Substitutions in a minibinder against a DUF1876 family protein

The target was a DUF1876 family protein from Actinomycetota, or possibly one domain of it. Its binding site combined the edge of a β-strand with the face of a neighbouring helix.

Target sequence: MEMDVKVDIHIWEDATDTVVRAELFLRGDHFETMGKARRNPEDRPVPVIGEEIAVARALGSLALQVMESANHKIQDFFEPA

Starting 70-residue minibinder: EKHYSASLTGKEFFAVIFLSYNVLKGSRKAARELLELAKKLRKKYGDSPAMVLFTRVLGEIVIEKFYGLN

This is the structural model for those sequences.
Amino acid sequence: MEMDVKVDIHIWEDATDTVVRAELFLRGDHFETMGKARRNPEDRPVPVIGEEIAVARALGSLALQVMESANHKIQDFFEPA
Amino acid sequence: EKHYSASLTGKEFFAVIFLSYNVLKGSRKAARELLELAKKLRKKYGDSPAMVLFTRVLGEIVIEKFYGLN
Repeated sequence: MEMDVKVDIHIWEDATDTVVRAELFLRGDHFETMGKARRNPEDRPVPVIGEEIAVARALGSLALQVMESANHKIQDFFEPA
Repeated sequence: EKHYSASLTGKEFFAVIFLSYNVLKGSRKAARELLELAKKLRKKYGDSPAMVLFTRVLGEIVIEKFYGLN
């Protein structure tokens, strides 16, 4: 069965920092994570915007949360610890 | 304050999540596959502001993992 998944990205930026909140609702579960970036870019092979860095960090954290949640649901089904 | 929203099929979403997870664990194969997936998604859904941001962010996940340890 195929379904659509919606990801919402909220971005706040001030003079020095960009803060991102990534939200996801999946089958009644709510995943929320934060990413932050300073405006001083690190050594990088290409120019990047702090907004993109902050979003990347938020999305990476979201990926970890979703994968860990899937593991816990499988474990809870067979053998609650 | 900005707000972006993107919708993907379940298969596309889990592919992004799985590949992103494996990139974070250090898989260069997953990194290549994630970048290819980003290209496919951008072709499929077009160049909306949300899709442009999303695909660039997937590239940044790869860059940060393999270059962010400098």

All structures and binding changes came from a model's predictions, and none was measured.

In the starting complex, the binder's strand paired with target V5, V7, I9 and I11 through backbone hydrogen bonds. Its first helix laid F13, I17, Y21 and L24 against a nonpolar surface that included target V7, A63, L64, V66 and M67. Its third helix ran along the target helix from E52 to L59. Each mutant was made from, and compared with, the current lead, meaning the best design up to that point.

1. I63Y replaced an isoleucine in the binder's third helix that had no steady contact with the target. The model suggested that affinity stayed where it was. The tyrosine rested against target R44, while binder F14 lost touch with target L26. A new contact need not bring a net gain, and the starting design remained the current lead.

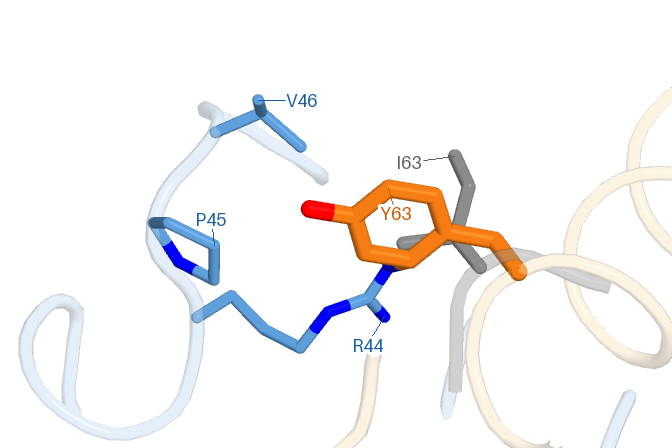
I63Y near target R44, P45 and V46, with the old side chain in gray, the new one in orange and target residues in blue. In every panel, a dashed line is a polar contact in that particular model; the discussion ignores those that don't recur across predictions.

2. Y67Q changed a tyrosine one turn further along that helix, also without a steady partner. The binder carrying it matched the current lead in predicted binding. Glutamine found no partner either, suggesting that this side chain contributed little to the interface, and Y67 was kept.

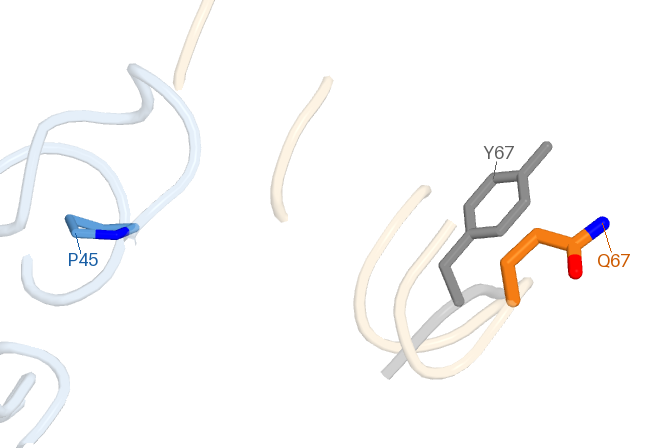
Y67Q with target P45.

3. E60V replaced a third-helix glutamate that only grazed target V48, E52, I53 and A56. With this substitution, predicted affinity climbed, and the mutant became the current lead. Valine settled against those same residues, and binder V57, I63 and L69 gained contacts with target E52, V46 and I53, respectively. A likely explanation was the removal of a negative charge from a largely nonpolar patch beside the acidic target E52.

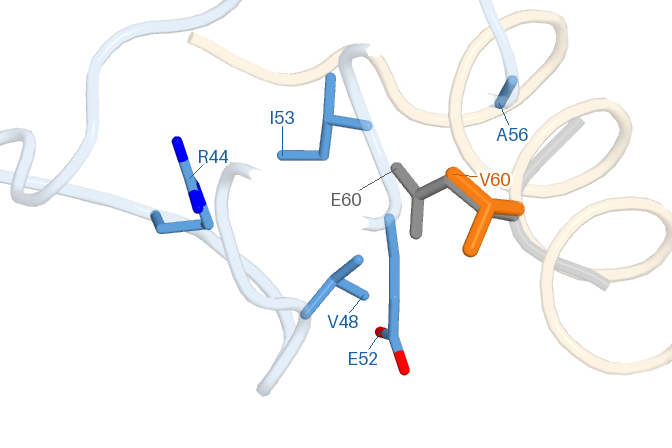
E60V among target R44, V48, E52, I53 and A56.

4. K2L+A6M altered the binder's strand. K2 had a backbone hydrogen bond and a packing contact with target I11, plus a salt bridge to E51, while A6 bonded to the backbone of target V7. The model indicated unchanged affinity, so neither substitution was kept. Leucine lost the salt bridge and the packing, and methionine reached target I9. Both backbone bonds survived, and the side-chain effects may have been small or may have cancelled.

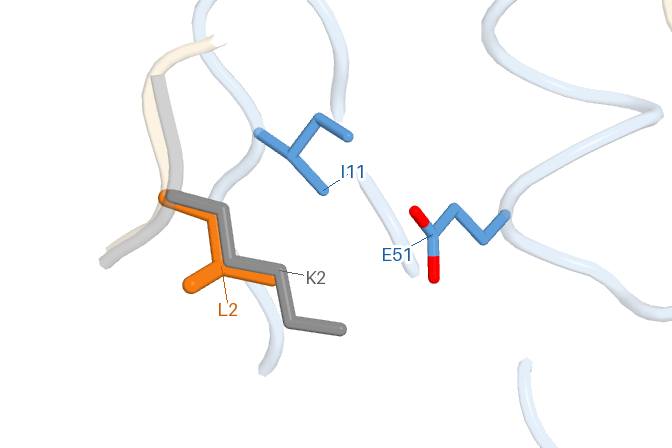
K2L with target I11 and E51.

5. R56K exchanged the third-helix arginine that formed a salt bridge with target E52. This mutant was predicted to bind about as well as the current lead, and R56 stayed. Lysine kept the bridge and also lay against E52, so either positive side chain appeared to serve.

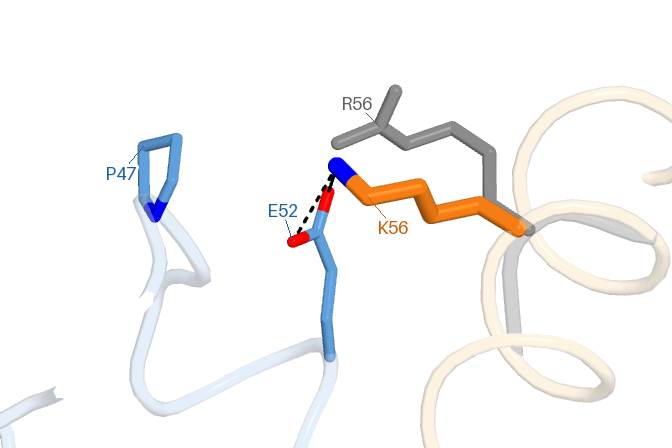
R56K beside target P47 and E52.

6. H3T replaced a strand histidine that hydrogen-bonded to target D8 and leaned on H10. With threonine there, computed affinity was preserved. The H10 contact remained but the D8 bond disappeared, suggesting that it was dispensable. Nearby, binder S5 gained packing with target K6, and binder K2 lost its packing with I11. The current lead was unchanged.

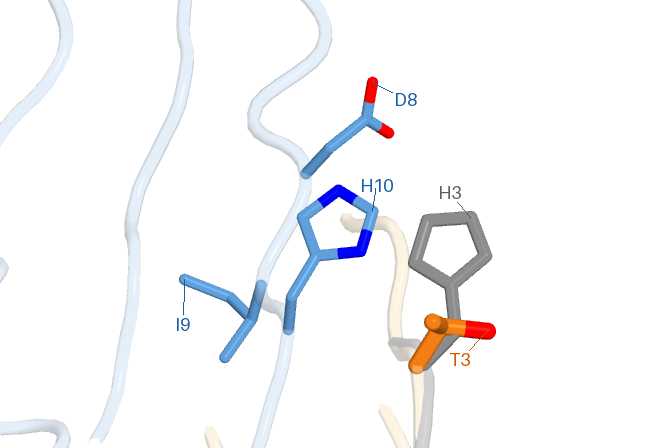
H3T opposite target D8, I9 and H10.

7. A6V+V57S changed both the strand and the third helix. A6 had only its backbone bond to target V7, whereas V57 touched target E52, V55, A56 and L59. The model suggested higher affinity than before, and both substitutions were carried forward. V6 added side-chain contact with V7, and S57 hydrogen-bonded to the backbone of E52 while staying against V55 and A56. Binder L53 gained contacts with target E51 and E52, and H3 with D8, although the binder's tail let go of target R44 and P45, and K2 stopped packing against I11. Fuller packing along the strand or a closer fit between the helices could have helped, but neither substitution was tested alone.

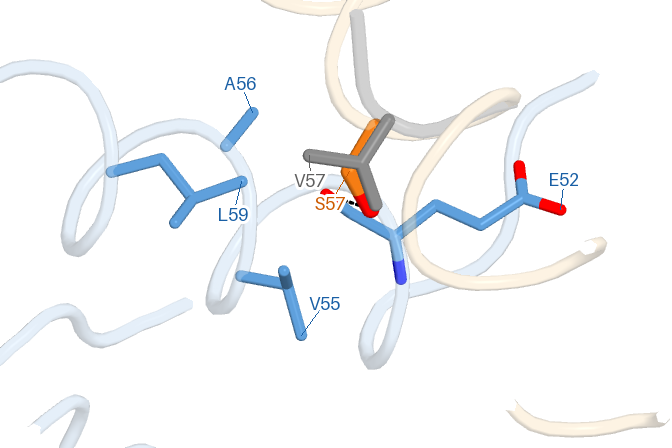
V57S with target E52, V55, A56 and L59.

8. I63Q put a polar side chain in place of an isoleucine that now touched target V46. The resulting binder equalled the current lead in modelled binding and was set aside. Glutamine only brushed V46, which implied that this peripheral contact was worth little.

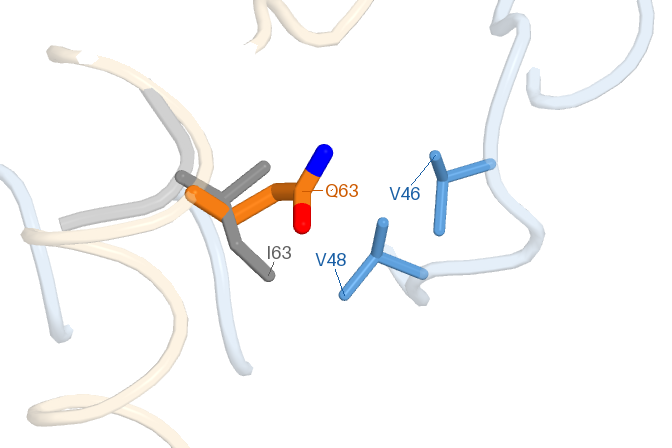
I63Q near target V46 and V48.

9. S7I+L69N replaced a strand serine that scarcely reached target V5 and K6, and a tail leucine that rested on target I53. When both were made, predicted affinity held steady, and the pair was not adopted. Binder I7 and S5 now packed against target K6, but N69 had no lasting contact, and binder T9 and E64 lost packing with target E2 and R57, respectively. A gain in one region may have offset a loss in the other.

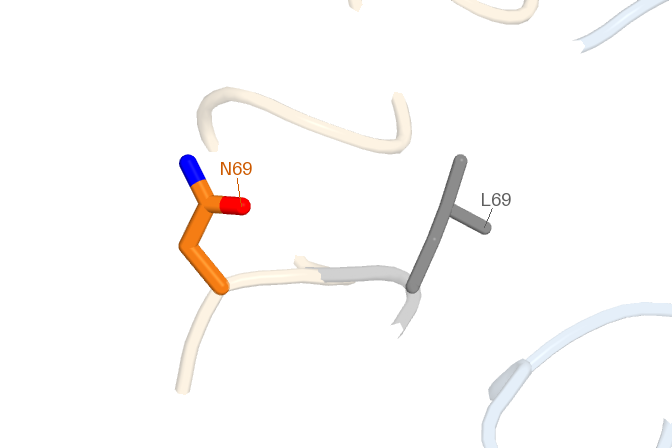
L69N, with the old binder laid onto the new pose and no target residue close enough to draw.

10. S7I alone changed that same serine, with its faint contacts to target V5 and K6, and left L69 in place. The model put affinity higher than before, making this the current lead. Isoleucine lay against target D4 and K6, and binder S5 also met K6. Its β-branched side chain, a shape that favors strands, probably supported the pairing while covering the nonpolar stems of these charged residues. Comparison with mutant 9 suggested that L69N had cancelled this benefit.

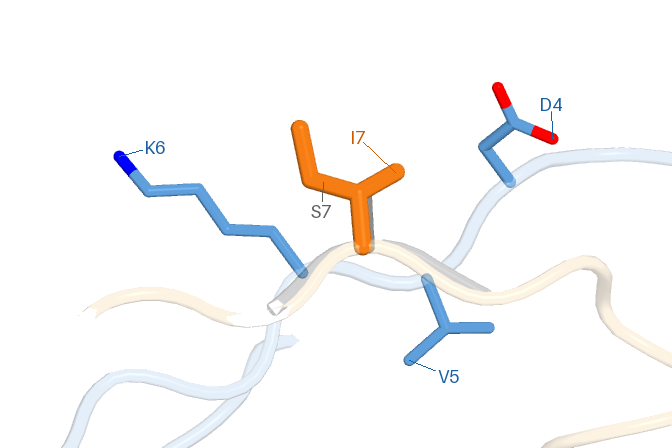
S7I opposite target D4, V5 and K6.

11. E1S+V60W replaced the N-terminal glutamate, which touched and hydrogen-bonded to target W12, and the valine lying on target V48, E52, I53 and A56. The binder carrying both outperformed the current lead in predicted binding and took its place. S1 stayed against W12 without the hydrogen bond, while W60 spread over I49, E52 and I53 and hydrogen-bonded to E52. The indole ring offered one plausible explanation and the loss of a terminal acidic side chain another, and this pair could not distinguish them.

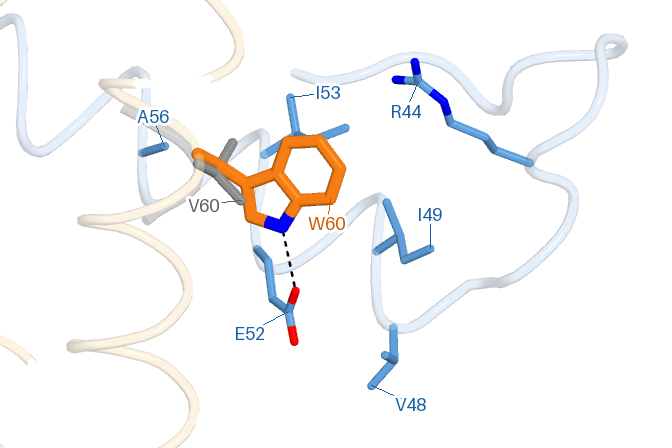
V60W among target R44, V48, I49, E52, I53 and A56.

12. S1E+I17F restored glutamate where serine touched target W12, and enlarged a first-helix isoleucine nestled against target L62, A63, V66 and M67. With these substitutions, predicted affinity fell sharply, and both were discarded. E1 touched W12 without regaining its hydrogen bond. F17 kept the isoleucine's partners and reached target L24, which binder F13 no longer contacted. The ring may have crowded an already filled hydrophobic region, though the returning charge could have shared the blame.

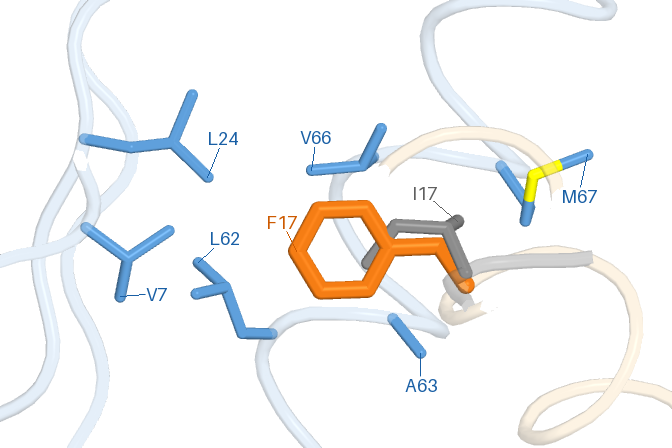
I17F with target V7, L24, L62, A63, V66 and M67.

13. S57A+W60S removed the hydroxyl of a serine bonded to the backbone of target E52, and the ring that covered target I49, E52 and I53. According to the model, affinity remained about where it was, so the current lead stood. A57 still touched target V55 and A56, S60 made only glancing contacts, and neither hydrogen-bonded to E52. The contacts did not explain this tolerance, which cautioned against crediting the earlier gains to those bonds or to tryptophan's bulk.

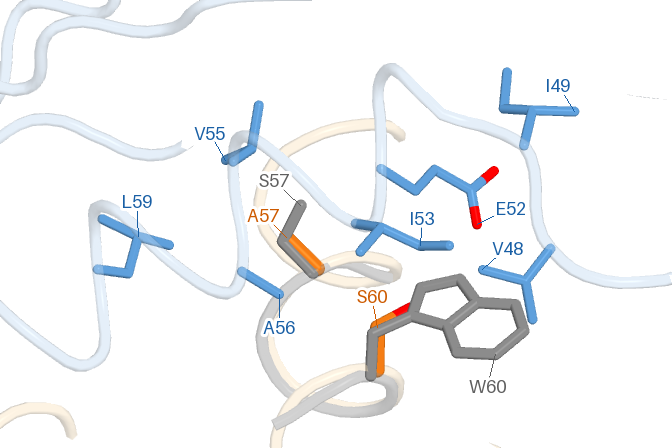
S57A+W60S with target V48, I49, E52, I53, V55, A56 and L59.

14. F14H changed a first-helix phenylalanine that had no steady target contact in the current lead. The mutant was on a par with that design in computed binding and was not retained. Histidine likewise found no partner, while binder F13 gained target L26 and I17 lost target L62. Position 14 seemed to lie at the margin of the hydrophobic interface.

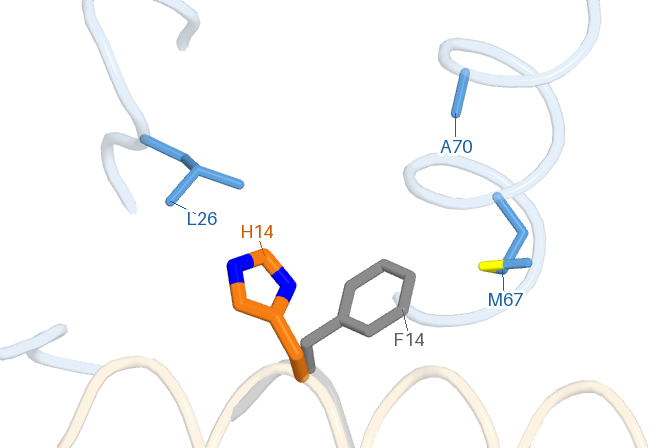
F14H near target L26, M67 and A70.

15. S5N replaced a strand serine that touched target K6 and hydrogen-bonded to D8. Where asparagine stood instead, modelled affinity was maintained. It lay against both residues without the hydrogen bond, again suggesting that an individual bond to target D8 mattered little. S5 was kept.

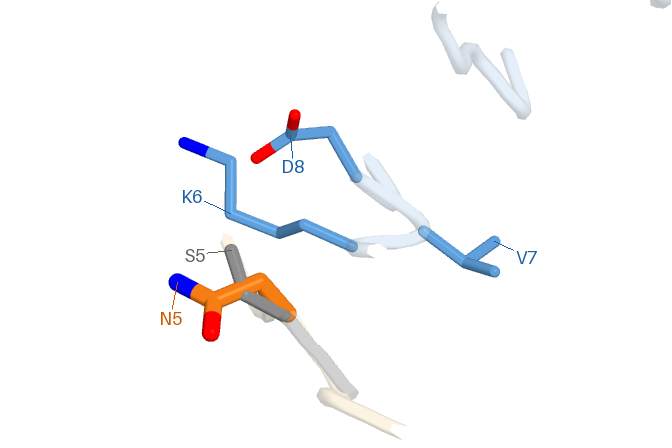
S5N opposite target K6, V7 and D8.

16. I7V+F14I shortened the strand isoleucine lying on target D4 and K6, and replaced the first-helix phenylalanine that lacked a steady partner. The model suggested no real change in affinity, and the pair was left behind. Binder V7 kept both contacts, and I14 made no lasting ones. Valine is also β-branched, consistent with that shape being useful at position 7.

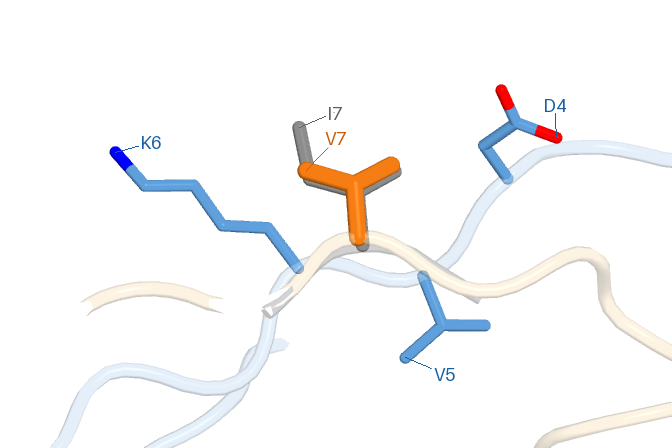
I7V with target D4, V5 and K6.

17. W60A+E64D trimmed two third-helix residues: the tryptophan on target I49, E52 and I53, and a glutamate that lay against target R57 in a salt bridge. With both shortened, predicted affinity was preserved, and the current lead stayed. A60 touched only E52, D64 kept the bridge without the packing, and binder L69 gained a backbone hydrogen bond to R57. Charge seemed to matter more than length at position 64, and bulk again looked optional at position 60.

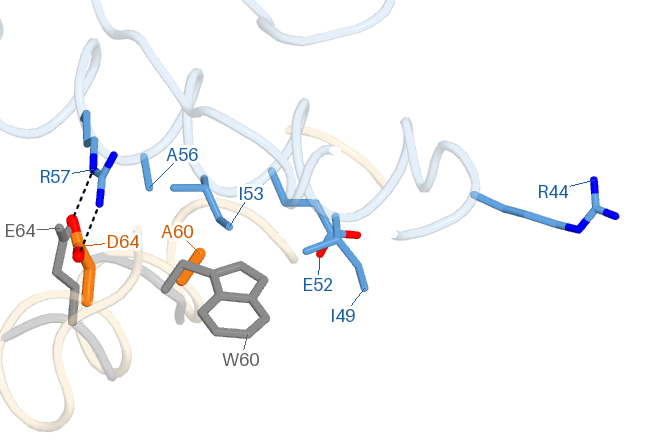
W60A+E64D among target R44, I49, E52, I53, A56 and R57.

The best design overall was mutant 11, which differed from the start by E1S+A6V+S7I+V57S+E60W. It was predicted to bind far better than the starting design, and its interface was modelled with confidence.

Final sequence: SKHYSVILTGKEFFAVIFLSYNVLKGSRKAARELLELAKKLRKKYGDSPAMVLFTRSLGWIVIEKFYGLN

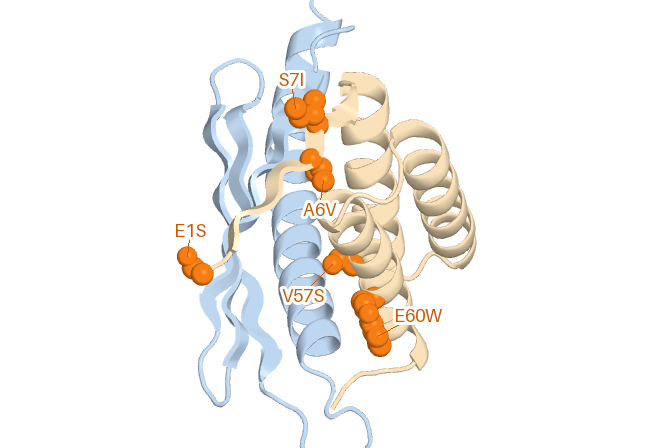
The whole final complex, with the target in pale blue, the binder in pale orange and side chains that differ from the start as orange spheres.

Taken together, the predictions favored a binder that paired with the target's strand through the backbones of positions 2, 4, 6 and 8. A β-branched nonpolar residue suited binder position 7, across from target D4 and K6, and valine at position 6 was part of a favorable pair. Polar side chains at positions 3 and 5 tolerated exchange.

On the first helix, the favored designs kept F13, I17, Y21 and L24 against the target's hydrophobic face, although only I17 was varied. On the third, they had a positive residue at 56 for target E52, a small one at 57 against target V55 and A56, an uncharged one of flexible size at 60, and an acidic one at 64 for target R57. The predictions argued against glutamate at binder position 60 and against trading L69, on target I53, for asparagine. They most strongly disfavored phenylalanine at position 17 combined with glutamate at position 1.